# Interface mutations in a minibinder against a PIN domain protein

A tryptophan stands out from a helix at the binding site, amid leucine, phenylalanine and acidic side chains. It belongs to the target, a predicted nucleic acid-binding protein from Actinomycetes that contains a PIN domain. Every structure and binding outcome here comes from computation rather than experiment.

Target sequence: MTYSVVLDTRVLYPAYLRDTLLRLAEAGLFRPLWSADILDELDRNLIRAGIPAQVVRRLVAEMRLAFEDAEVIGYQPLIPTVTCDEKDRHVLAAGVCVGANALVTFNAKDFPADSREPYDIELLTPDIFLLGCWMRHPELSFERCASKLTATSAIPEPYRD

Starting 63-residue minibinder: MSEMLQAFASYTEENRERLRAYTDEDKEDLLQLLYRIYTKKFGEPATEESFQEMRRIFYSILR

All mutations are in the binder. Each variant is built from and compared with the working design, the best so far.

## Ala21Gly

Ala21, in helix 1, has no steady target contact. Carrying Ala21Gly, the binder is predicted to bind about as well as before, and the starting design stays. The glycine only grazes target Pro158 and Arg160, so the lost methyl group probably contributes little.

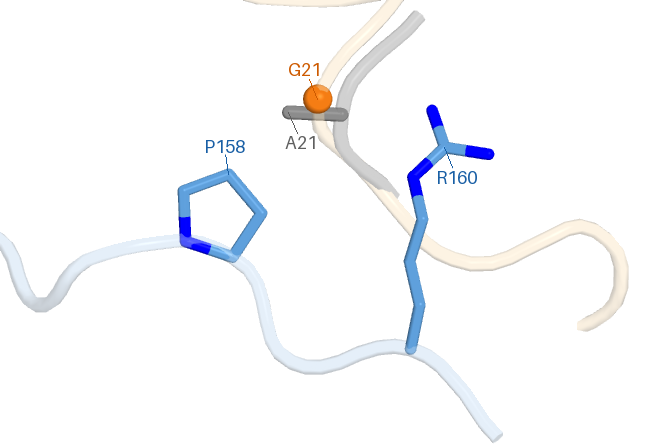
Ala21Gly near target Pro158 and Arg160, with the old side chain gray, the new residue orange and target residues blue. Only one of the repeated predictions is pictured each time, with dashes for its possible hydrogen bonds; some don't hold up in repeat predictions, and the text doesn't count them.

## Ser10Ala/Tyr22Phe/Leu33Ser/Arg36Glu

Ser10 in helix 1 brushes target Glu143, while loop residue Tyr22 rests against target Ala15 and Tyr16 and hydrogen-bonds to target Asp19. In helix 2, Leu33 touches target Pro126 and Asp127, and Arg36 forms a salt bridge with that aspartate. The variant is predicted to bind less strongly and is dropped. No reliable pose emerges; losing the hydrogen bond, shrinking the leucine and reversing a charge could each contribute.

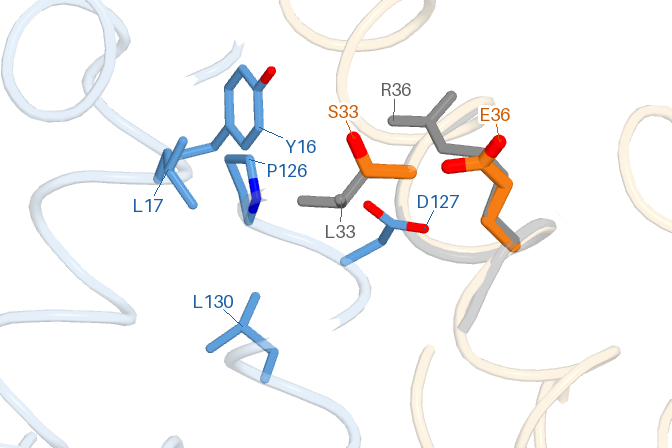
Leu33Ser/Arg36Glu laid onto the earlier pose, with target Tyr16, Pro126, Asp127 and Leu130.

## Glu14Ala/Leu30Phe/Tyr38Phe/Lys41Arg

Glu14 in helix 1 sits near the like charge of target Glu143. Along helix 2, Leu30 meets target Tyr16, Tyr38 meets target Trp134, and Lys41 lies against target Leu131 and Trp134. The modelled interaction benefits greatly, and this variant becomes the working design.

Ala14 touches target Arg144, and Phe30 stays against target Tyr16. Phe38 adds target Phe142 to its contacts, and Arg41 adds target Met135. Binder Leu33 and Phe42 gain target Tyr16 and Trp134 respectively, while binder Tyr11 loses target Glu143. Less repulsion and fuller aromatic packing are plausible causes, though no single mutation is isolated here.

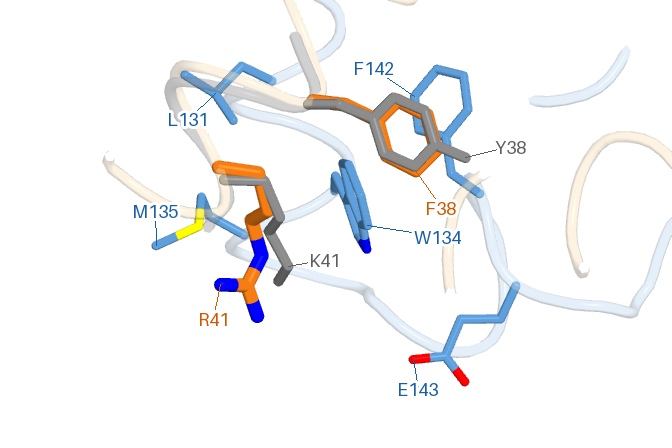
Tyr38Phe/Lys41Arg with target Leu131, Trp134, Met135 and Phe142.

## Arg36Glu

Arg36 still pairs with target Asp127. Arg36Glu is predicted to leave a poorer binder, so arginine stays. The pose shifts and Glu36 lies near the aspartate, suggesting that repulsion replaces attraction.

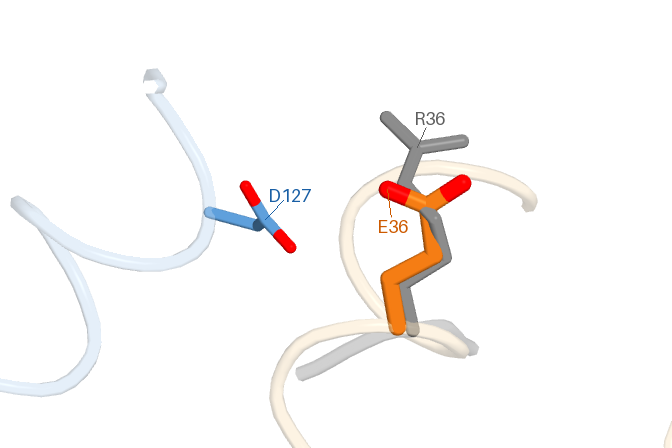
Arg36Glu with target Asp127.

## Ala21Gly in the updated design

Ala21 again lacks a steady partner. Ala21Gly shows essentially no change in computed affinity and is not kept. Glycine finds no partner either, and binder Ala14 parts from target Arg144 at no evident cost.

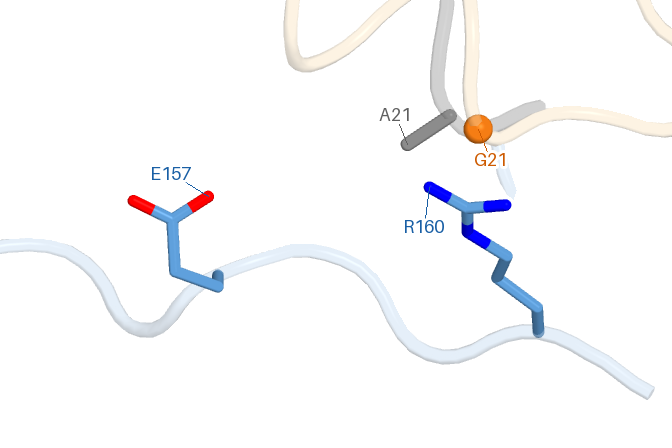
Ala21Gly with target Glu157 and Arg160.

## Glu25Gln

Glu25, early in helix 2, makes no lasting target contact. With Glu25Gln, the modelled complex stays about as strong, and the working design stands. Gln25 also remains off the interface, which probably explains why the charge matters little.

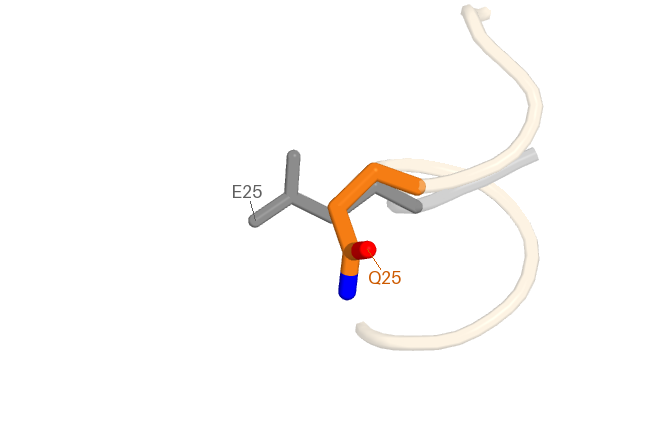
Glu25Gln, with no target residue close enough to draw.

## Ser10Trp/Asp29Phe/Phe30Leu/Ile37Lys

Ser10 grazes target Arg144, Asp29 and Phe30 contact target Tyr16, and Ile37 in helix 2 sits against target Asp127, Leu130 and Trp134. Carrying these mutations, the binder is expected to be far weaker and is dropped. It cannot be placed with confidence. Putting lysine's charge in a largely nonpolar patch is one likely cost, but the other mutations may share the blame.

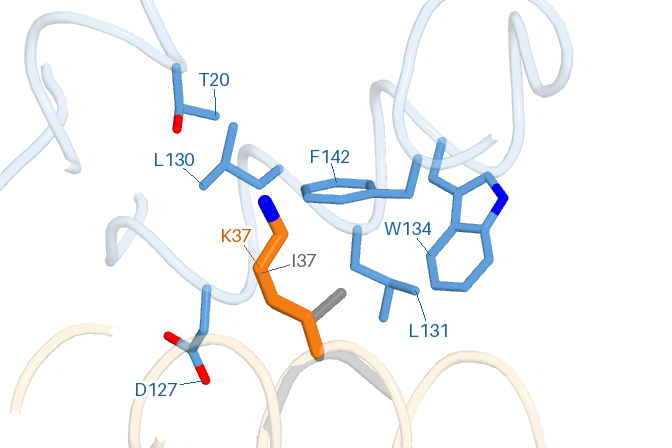
Ile37Lys laid onto the earlier pose, with target Asp127, Leu130, Trp134 and Phe142.

## Arg41Gln

Arg41 stretches across target Leu131, Trp134 and Met135. The Arg41Gln variant is predicted to bind much less strongly, so arginine stays. Gln41 reaches only target Leu131, while binder Leu34 loses target Phe142 and binder Ala14 loses target Arg144. Arginine's length and flat, positive tip probably suit the tryptophan ring better than a shorter, neutral amide does.

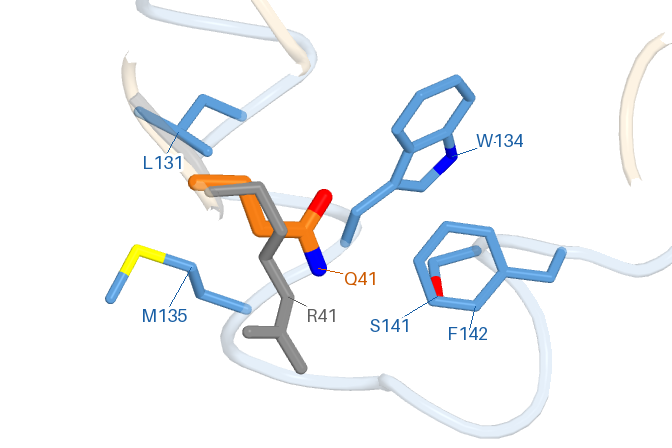
Arg41Gln with target Leu131, Trp134, Met135 and Phe142.

## Phe30His/Phe38Tyr/Arg41Lys/Pro45Glu

Phe30 contacts target Tyr16, Phe38 and Arg41 share target Trp134, and loop residue Pro45 has no steady partner. The predicted interaction suffers badly, and the variant is discarded. Without a dependable pose, contacts cannot explain the loss, although more polar rings at positions 30 and 38 may suit the aromatic surface less well.

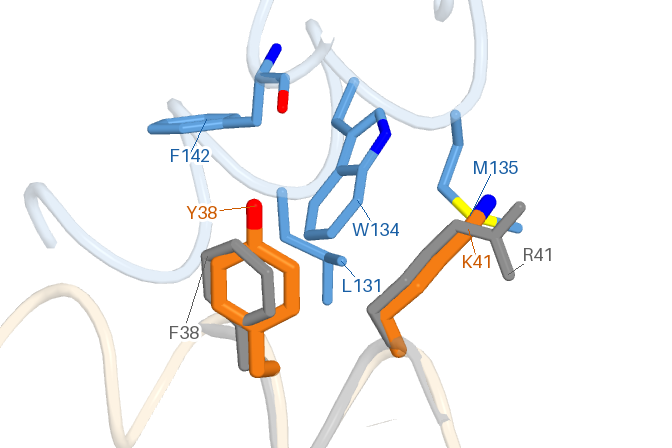
Phe38Tyr/Arg41Lys laid onto the earlier pose, with target Leu131, Trp134, Met135 and Phe142.

## Phe38Ile

Phe38 touches both target Trp134 and Phe142. Phe38Ile is predicted to leave a far poorer binder, with no reliable pose, and is not kept. Hydrophobicity alone seems insufficient: a short, branched side chain probably cannot span the two aromatic partners as the ring does.

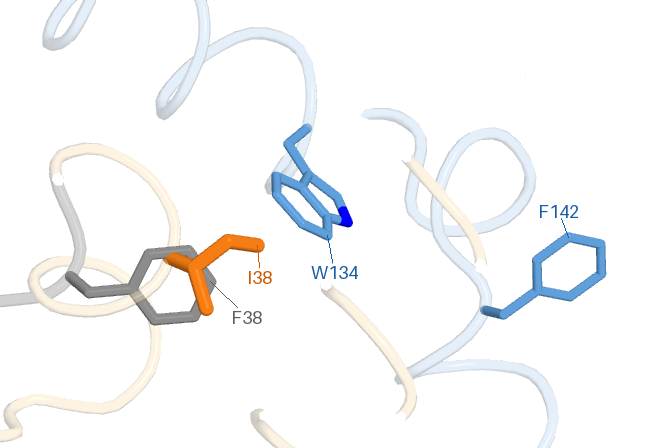
Phe38Ile with target Trp134 and Phe142.

## Ile37Leu

Ile37 lies against target Asp127, Leu130 and Trp134. Ile37Leu brings a gain in computed affinity and joins the working design.

Leu37 keeps those partners and adds target Leu131 and Phe142. Binder Leu33 trades target Asp127 for target Leu130, binder Lys40 loses its salt bridge to that aspartate, and binder Ala14 leaves target Arg144. Leucine branches farther from the backbone and favors helices, so a better fit plausibly outweighs these losses.

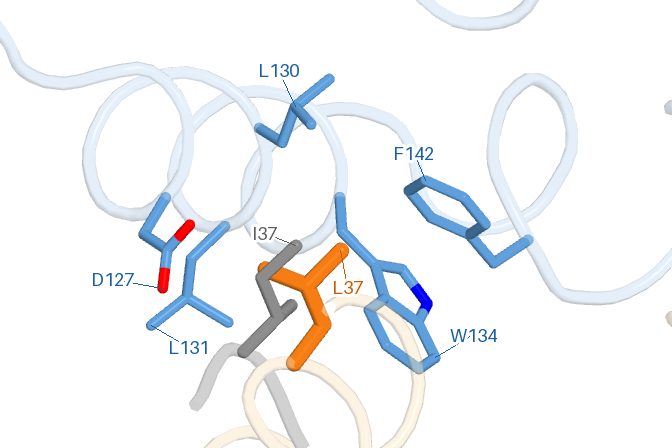
Ile37Leu with target Asp127, Leu130, Leu131, Trp134 and Phe142.

## Tyr22Arg

From the binder's loop, Tyr22 contacts target Ala15 and Tyr16 and hydrogen-bonds to target Asp19. Owing to Tyr22Arg, the modelled complex weakens sharply, and tyrosine stays. The pose is uncertain. Arginine could in principle pair with the aspartate, but apparently cannot replace a packed ring bearing a hydroxyl.

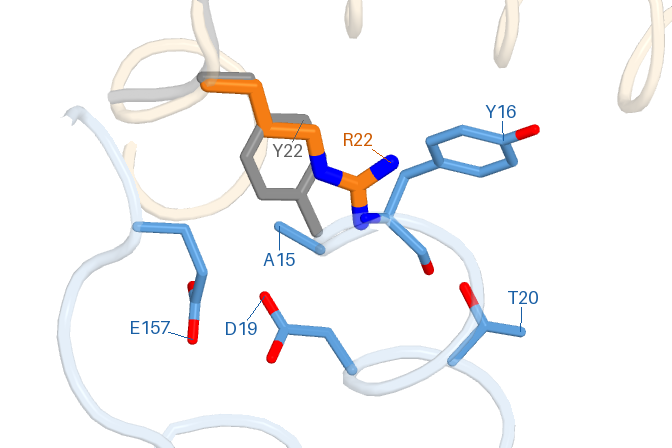
Tyr22Arg laid onto the earlier pose, with target Ala15, Tyr16 and Asp19.

## Leu34Ile/Leu37Ile/Phe38Tyr/Arg41Lys

Leu34, Leu37 and Phe38 all touch target Phe142, and the latter two also meet target Trp134. In the current working design, Arg41 lies on that tryptophan and forms a salt bridge with target Glu143. Carrying these mutations, the binder is predicted to be far weaker and is set aside.

Both isoleucines keep the leucines' partners. However, Tyr38 loses target Phe142, Lys41 gives up the salt bridge while touching target Leu131, and binder Phe42 leaves target Trp134. Binder Lys40 regains its bridge to target Asp127. Thinner aromatic packing may explain the result, though the individual effects cannot be separated.

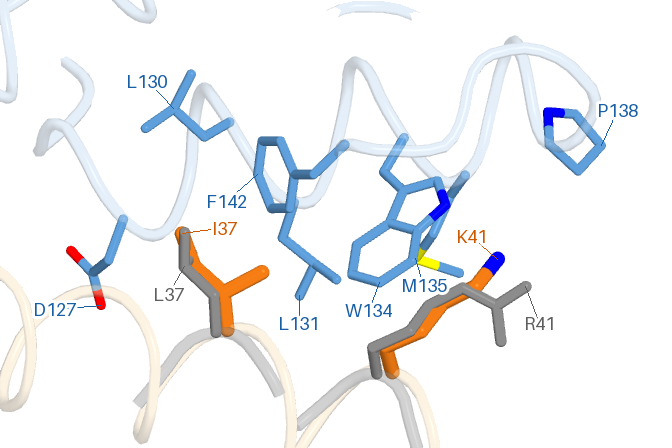
Leu37Ile/Arg41Lys with target Asp127, Leu130, Leu131, Trp134 and Phe142.

## Tyr11Met/Ala21Phe/Lys27Glu/Phe30Thr

In helix 1, Tyr11 contacts target Phe142 and Ala21 now touches target Pro158. In helix 2, Lys27 has no steady partner and Phe30 meets target Tyr16. The variant shows a large loss in computed affinity and is dropped. No trustworthy pose results, but removing rings from two separate parts of the interface is a plausible cause.

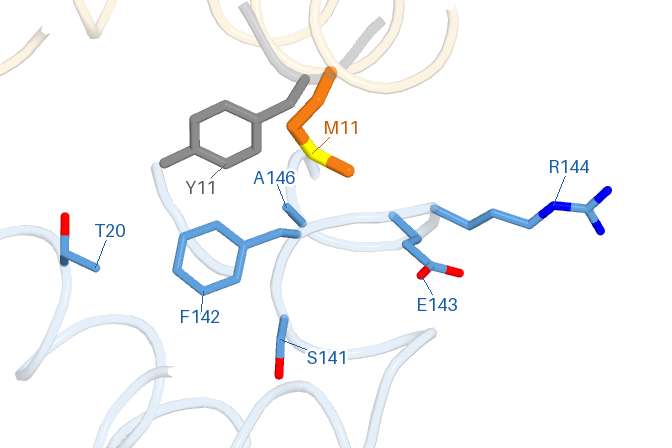
Tyr11Met laid onto the earlier pose, with target Thr20, Phe142 and Glu143.

## Asn15Asp/Arg18His/Leu33Phe/Leu37Lys

In helix 1, Asn15 brushes target Thr150 and Arg18 contacts target Asp19 and the like-charged Arg23. Leu33 touches target Tyr16 and Leu130, and Leu37 fills the patch beside target Trp134. The modelled interaction suffers heavily, and the working design stands.

The binder adopts a different pose. Asp15 and His18 hydrogen-bond to the backbones of target Ala15 and Lys148 respectively, Phe33 meets target Thr20, Arg23, Leu24 and Phe142, and Lys37 touches only target Arg23. These contacts apparently fail to replace the original hydrophobic packing.

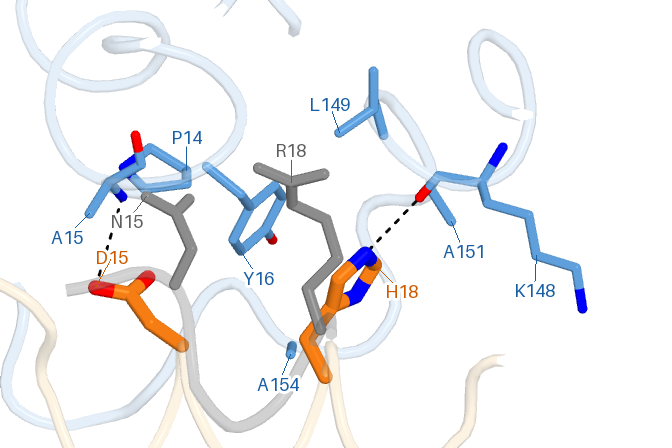
Asn15Asp/Arg18His with target Pro14, Ala15, Tyr16 and Lys148, the old binder laid onto the new pose.

## Ser10Lys/Tyr11Lys/Asp26Glu/Phe30Leu

Ser10 skims target Glu143, Tyr11 rests on target Phe142, and Asp26 and Phe30 contact target Tyr16. These mutations are predicted to leave a much poorer binder and are not kept. Its placement is unresolved. Rings again disappear from positions 11 and 30, which suggests that they matter without isolating either.

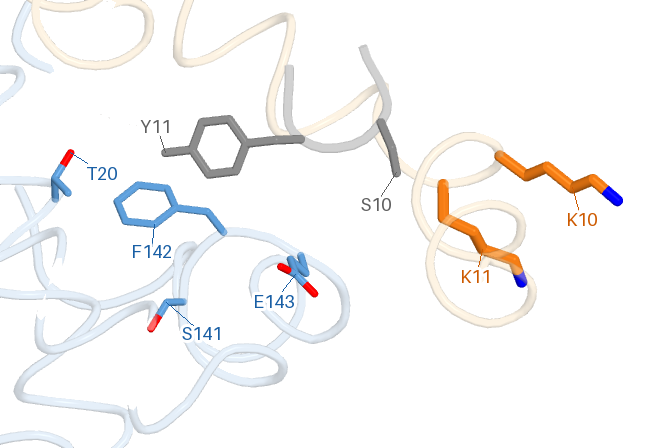
Ser10Lys/Tyr11Lys laid onto the earlier pose, with target Ser141, Phe142 and Glu143.

## Glu14Ala/Leu30Phe/Ile37Leu/Tyr38Phe/Lys41Arg

The best design overall carries these five mutations. It is predicted to bind far better than the starting design, and its interface is modelled with confidence.

Final sequence: MSEMLQAFASYTEANRERLRAYTDEDKEDFLQLLYRLFTKRFGEPATEESFQEMRRIFYSILR

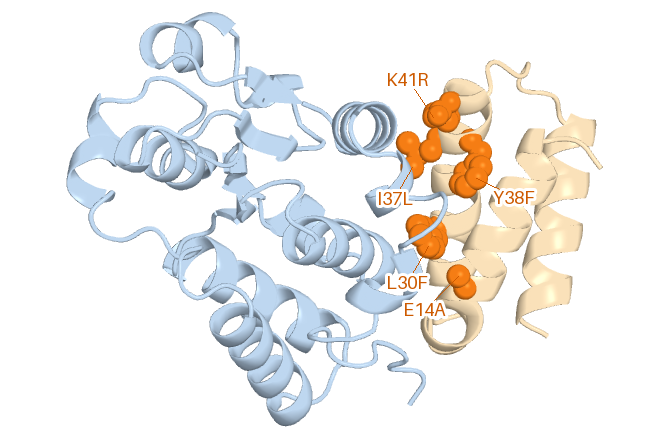
The final complex, with the target pale blue, the binder pale orange and side chains that differ from the start as orange spheres.

## What the target wants from a binder

The predictions favor a helix packed closely around target Trp134 and Phe142. Single mutations support leucine over isoleucine at binder position 37, phenylalanine over isoleucine at 38, and arginine over glutamine at 41. They also support keeping binder Tyr22 beside target Tyr16 and Asp19, and binder Arg36 opposite target Asp127. Combined mutations suggest, less firmly, a ring at position 11 against target Phe142, another at 30 against target Tyr16, and a small neutral residue at 14.

The binder tolerates glycine at 21 and glutamine at 25 where tried, without predicted gain. The predictions disfavor an acid facing target Asp127 and the loss of interface rings. They probably also disfavor lysine at 37, and even chemically conservative swaps along helix 2 can together be very costly.